Engineer: The target is a bacterial protein with a polymerase nucleotidyl transferase domain, and the binder is a nanobody.

Target sequence: MVNFADIQKVARRLGDAAQAESVILFGSYARGNSTQNSDVDFLVIAPSKLPRFKRSRELYQLFKPYFFGMDILVYTPEEVKQDSSNPLSFVASIIKEGKVVYAQGI

Starting nanobody: QLQLVESGGGLVQAGGSMRLSCAASGSFSNDVAGWHRQAPGKQRELVAAIFSGGTRYDDSVKGRFTISRDNTKNTVYLQMNSLKVEDTAVYYCARVTFENGTLKRYWGQGTQVTVSS

Numbering runs sequentially along each chain, with no antibody scheme. What is the site like?

Analyst: It spans the target's last strand and tail, from Lys99 to Ile106, a hydrophobic patch around Ile24, and the helix bearing Phe4. Every structure and outcome here is computed, not measured.

Engineer: What does Gly53Ile in CDR2 do?

Analyst: Predicted affinity rises sharply. Glycine only grazes the target's Phe4, whereas isoleucine packs against Phe4, Ile7, Gln8 and Val101, probably filling a largely hydrophobic gap between helix and strand. The binder's Asn30 also gains a hydrogen bond to the target's Val100 backbone. This mutant becomes the running best.

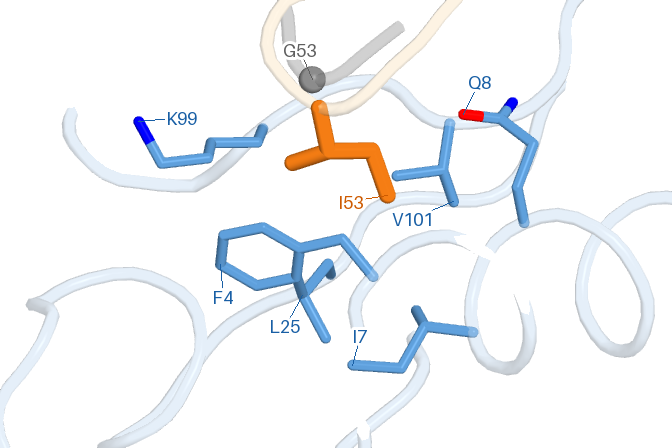
Gly53Ile, with the old residue gray and the new orange, among blue target residues including Phe4, Ile7, Gln8 and Val101. Here and below, any dashes link polar atoms that lie close in one sampled model; only those that persist from model to model count as bonds in the text.

Engineer: On that background, what about Arg105Gly in CDR3?

Analyst: It is predicted to bind far more weakly. Arginine's hydrogen bond to the target's Gln104 backbone disappears, as does the bond from the binder's Asn30. Glycine makes no lasting contact and may also loosen the loop.

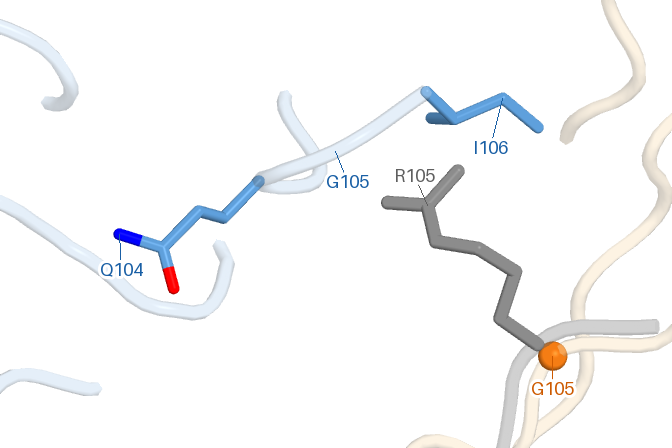
Arg105Gly beside the target's Gln104, Gly105 and Ile106.

Engineer: And Phe51Tyr in CDR2?

Analyst: Predicted affinity falls. Both rings lie against the target's Gln8, Val101 and Tyr102, and tyrosine adds a hydrogen bond to the Ile106 backbone. The contacts do not explain the loss.

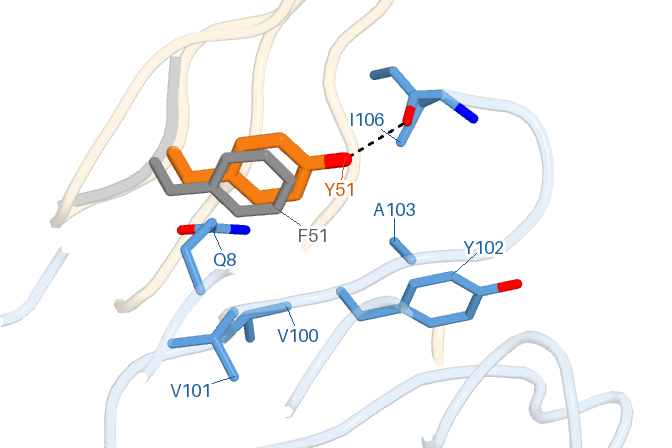
Phe51Tyr with the target's Gln8, Val101, Tyr102 and Ile106.

Engineer: How does Gly34Met in CDR1 fare?

Analyst: This mutant is predicted to bind more weakly. Methionine presses on the target's Ile106, which glycine hardly reaches, but the binder's Ala49 loses its contact there. The bulk may shift the target's tail.

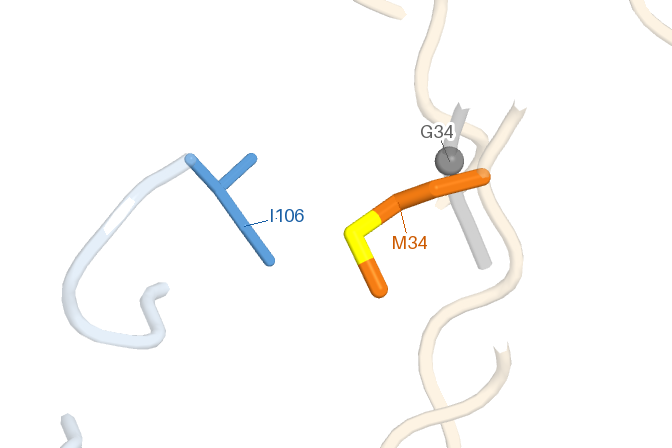
Gly34Met next to the target's Ile106.

Engineer: What about Phe51Met, Arg56Val, Val96Ile and Leu103Asn together?

Analyst: Predicted affinity falls steeply. In the running best, these CDR2 and CDR3 positions meet target residues including Val101, Arg12 and Glu21. The mutant cannot be placed reliably, so its contacts are unknown, and no single replacement can be blamed.

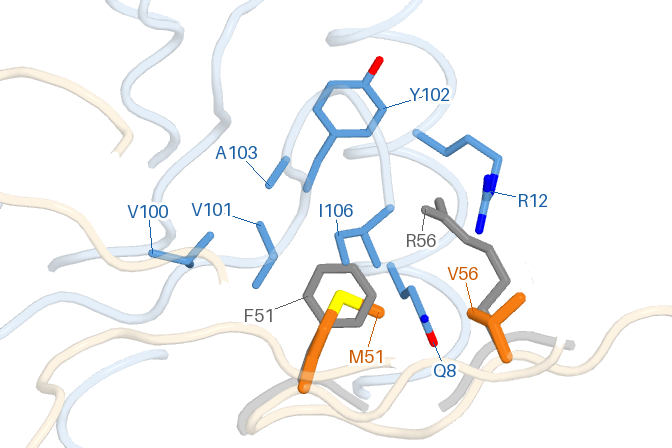
Phe51Met and Arg56Val with the target's Gln8, Arg12, Val101 and Tyr102.

Engineer: And Ala33Leu, Gly34Glu, Ser52Gly and Arg56Leu?

Analyst: That combination is predicted to bind much more weakly. Beforehand, the binder's small Ala33 and Gly34 skim the target's Ile106, Ser52 skims its Lys99, and Arg56 rests on its Arg12. Crowding near the tail is possible, but the new arrangement is too uncertain to tell.

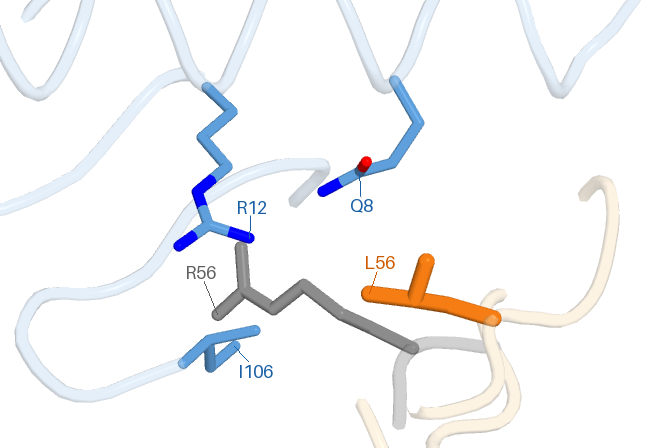
Arg56Leu with the target's Gln8, Arg12 and Ile106.

Engineer: What does Arg56Tyr do alone?

Analyst: Predicted affinity falls. Tyrosine keeps the contact with the target's Arg12 and removes a close pairing of positive charges, which ought to help. The binder's Asn30 loses its bond to the target's Val100, but the cause remains unclear.

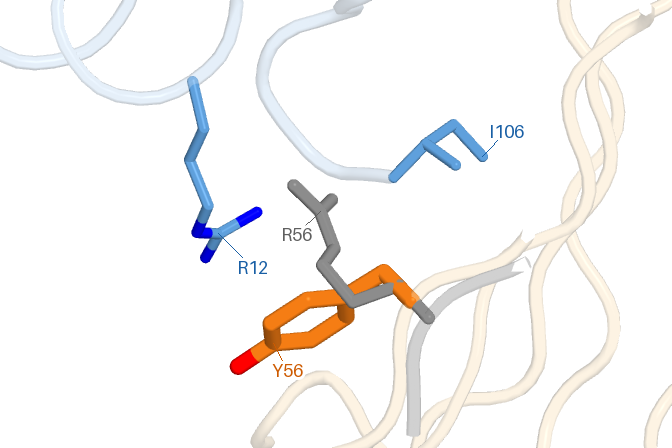
Arg56Tyr near the target's Arg12 and Ile106.

Engineer: How about Ile53Tyr?

Analyst: It is predicted to bind more weakly than the running best. Tyrosine keeps the target's Phe4 but trades Ile7, Gln8 and Val101 for Leu25 and Lys99. The compact, branched isoleucine seems to fit this gap better.

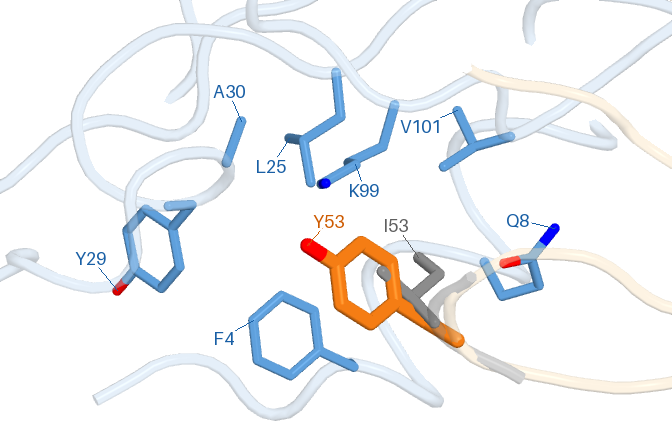
Ile53Tyr among the target's Phe4, Gln8, Leu25, Lys99 and Val101.

Engineer: And Phe98Tyr in CDR3?

Analyst: Predicted affinity rises. The ring gives up the target's Val100 but stays against Ile24, Ile45 and Ile95, and now hydrogen-bonds to Glu21 and Ser22. Tyrosine probably suits a hydrophobic patch with a polar rim. It joins Ile53 in the running best.

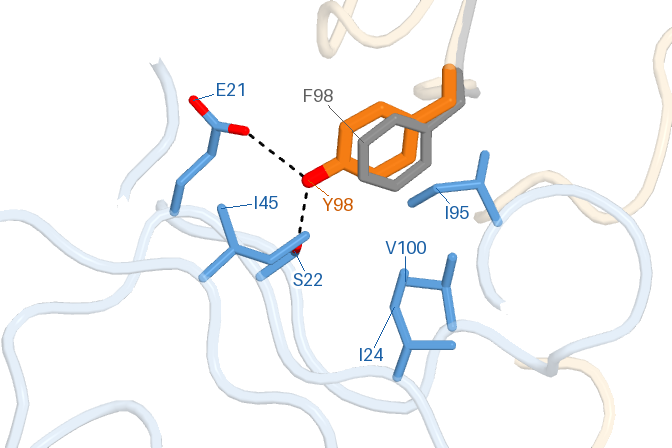
Phe98Tyr with the target's Glu21, Ser22, Ile24, Ile45 and Ile95.

Engineer: What comes of Val32Ile, Phe51Met, Gly54Asn and Gly101Ala?

Analyst: There is a large fall in predicted affinity. The new Asn54 hydrogen-bonds to the target's Gln8, but Met51 lacks phenylalanine's packing against the target's Val101 and Tyr102. The binder's Ile53 also loses the target's Ile7 and Gln8. Lost packing may outweigh the new bond, though the replacements cannot be separated.

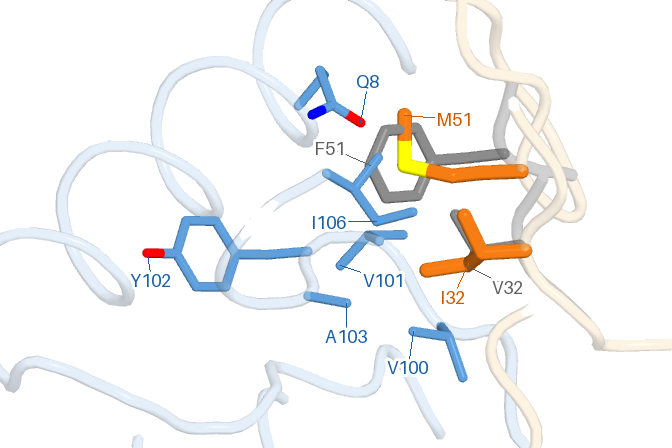
Phe51Met and Val32Ile with the target's Gln8, Val100 to Ala103, and Ile106.

Engineer: And Gly34Ala, Phe51Tyr, Tyr98Asp and Arg105Ile?

Analyst: This mutant is predicted to bind far more weakly, and has no dependable modelled position. It removes the ring covering the target's Ile24 patch and the arginine bonded to its Gln104. A charged aspartate would plausibly suit that patch poorly, but its effect is not isolated.

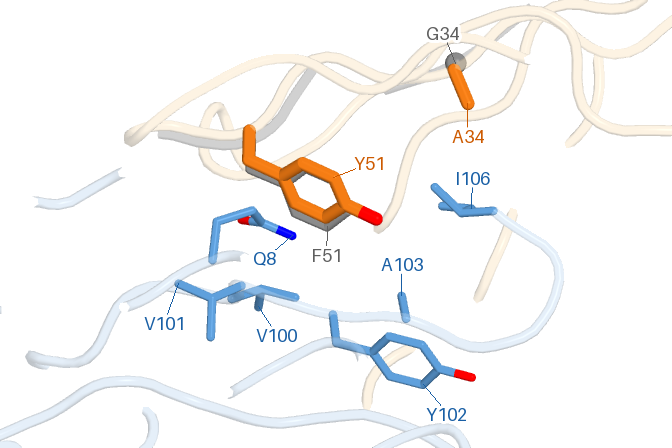
Phe51Tyr and Gly34Ala with the target's Val101, Tyr102 and Ile106.

Engineer: What about Asn30His, Ala49Met, Tyr98Ile and Gly101Thr?

Analyst: Predicted affinity falls a long way. Ile98 only brushes the hydrophobic patch and lacks tyrosine's bonds to the target's Glu21 and Ser22. The binder's Val32 and Leu46 also let go of the target's Ile106. New bonds from His30 to the target's Ile95 and Gly98 backbone apparently cannot offset the combined losses.

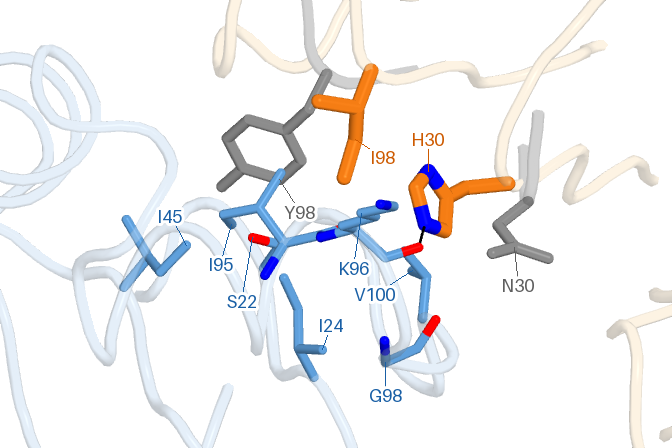
Tyr98Ile and Asn30His with the target's Ser22, Ile24, Ile95, Lys96 and Gly98.

Engineer: How does Val32Asn in CDR1 do?

Analyst: It is predicted to bind more weakly. Valine touches the target's Val100 and Ile106, while asparagine keeps only Val100. Although neighbouring contacts also shift, a polar amide probably sits poorly between these hydrophobic side chains.

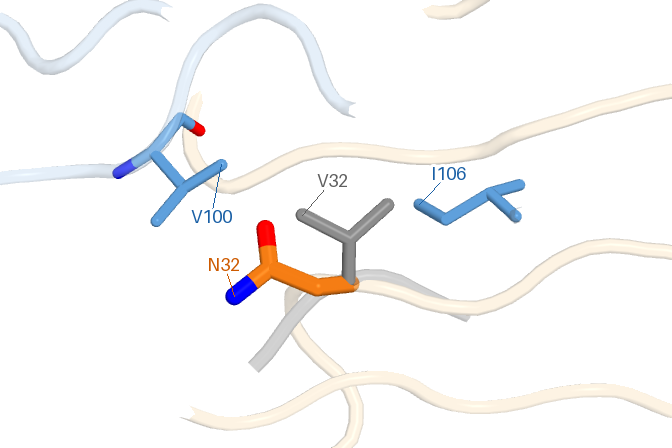
Val32Asn beside the target's Val100 and Ile106.

Engineer: And Asn100Val in CDR3?

Analyst: Predicted affinity is about unchanged, so the running best stays. Asparagine just reaches the target's Lys81 and Ser84, and valine just reaches Ser84, suggesting that this position contributes little.

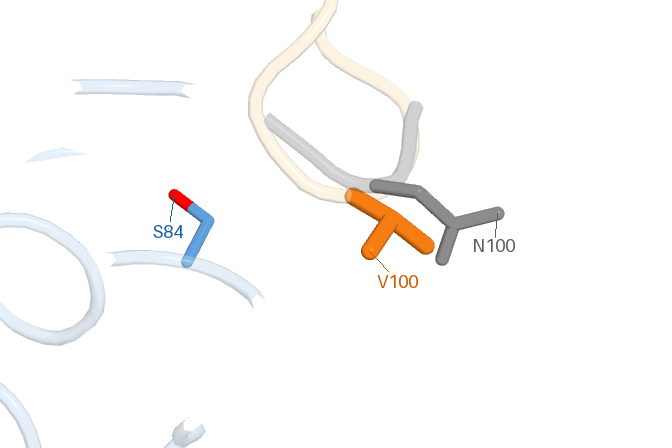
Asn100Val near the target's Ser84.

Engineer: What about Val32Met, Ala49Tyr, Phe51Ser and Ser52Pro?

Analyst: This mutant is predicted to bind more tightly. Met32 keeps valine's contacts and extends along the target's Val101, Tyr102 and Ala103, perhaps using room vacated by the binder's Phe51. Ser51 hydrogen-bonds to the target's Gln8, Tyr49 lies against its Ile106, and Pro52 settles on its Lys99, which also gains a bond from the binder's Asn30. The credit belongs to the set, and all four enter the running best.

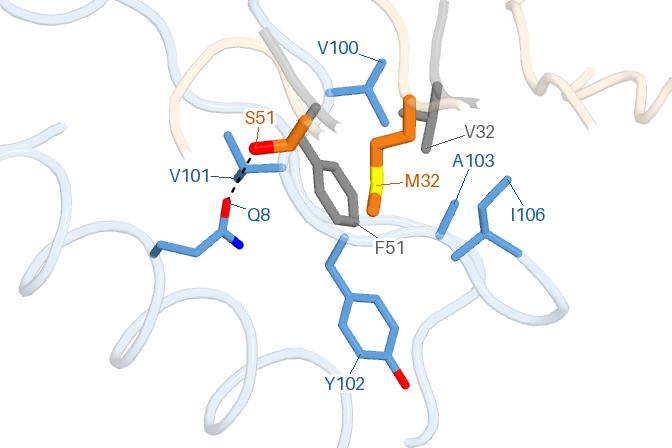
Val32Met and Phe51Ser with the target's Gln8, Val100 to Ala103, and Ile106.

Engineer: And Tyr49Val, Arg56Gln, Gly101Glu and Leu103Tyr?

Analyst: Predicted affinity falls sharply. Tyr103 leaves the target's Glu21 for Ser22, Ile24, Ile95 and Val100, but Gln56 scarcely meets the target's Arg12, and the binder's Asn30 loses its hold on the target's Gly98 and Lys99. Those losses may matter, though no replacement can be singled out.

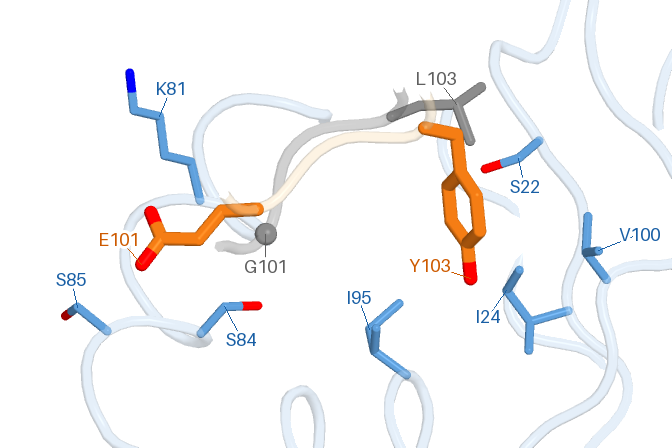
Leu103Tyr and Gly101Glu with the target's Ser22, Ile24, Lys81, Ser84 and Ile95.

Engineer: What does Gly101Ser in CDR3 do?

Analyst: Predicted affinity holds roughly level. Glycine skims the target's Val80, Lys81 and Ser84, while serine hydrogen-bonds to Ser84. A bond at the edge may merely replace one to water. The replacement is not kept.

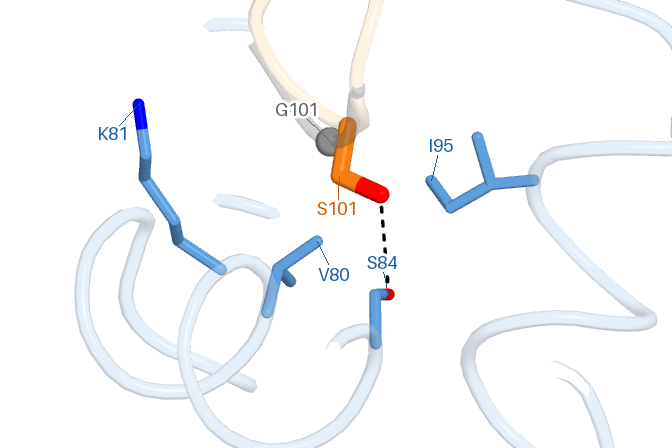
Gly101Ser near the target's Val80, Lys81 and Ser84.

Engineer: Which design is best overall?

Analyst: The one carrying Val32Met, Ala49Tyr, Phe51Ser, Ser52Pro, Gly53Ile and Phe98Tyr. It is predicted to bind far more tightly than the start, with a confidently modelled interface.

Final sequence: QLQLVESGGGLVQAGGSMRLSCAASGSFSNDMAGWHRQAPGKQRELVAYISPIGTRYDDSVKGRFTISRDNTKNTVYLQMNSLKVEDTAVYYCARVTYENGTLKRYWGQGTQVTVSS

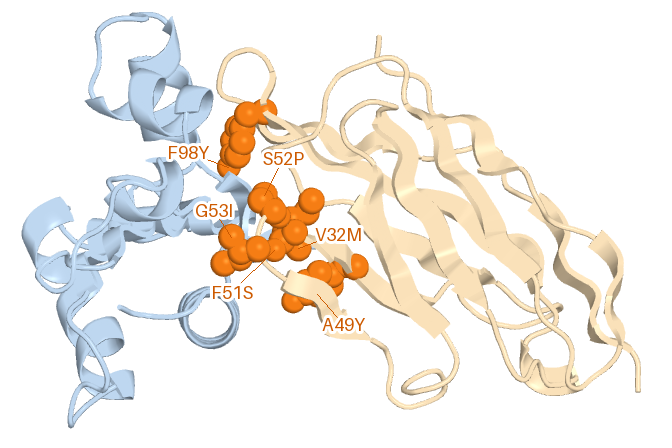
The whole final complex, with the target pale blue, the binder pale orange and side chains that differ from the start as orange spheres.

Engineer: So what does this target want from a binder?

Analyst: The predictions favor well-fitted hydrophobic packing with hydrogen bonds at its borders. Binder position 53 does best with isoleucine between the target's Phe4 helix and Val101. Position 98 favors tyrosine, covering the target's Ile24 patch while bonding to Glu21 and Ser22. Position 32 favors a hydrophobic side chain along the target's last strand, with methionine doing well alongside the binder's Tyr49, Ser51 and Pro52.

They also favor keeping the binder's Gly34, Arg105 and Arg56, despite the like charge near Arg56. They disfavor tyrosine at 53, asparagine at 32 and bulk at 34. The single replacements at binder positions 100 and 101 make little difference, and an extra hydrogen bond alone does not ensure higher predicted affinity.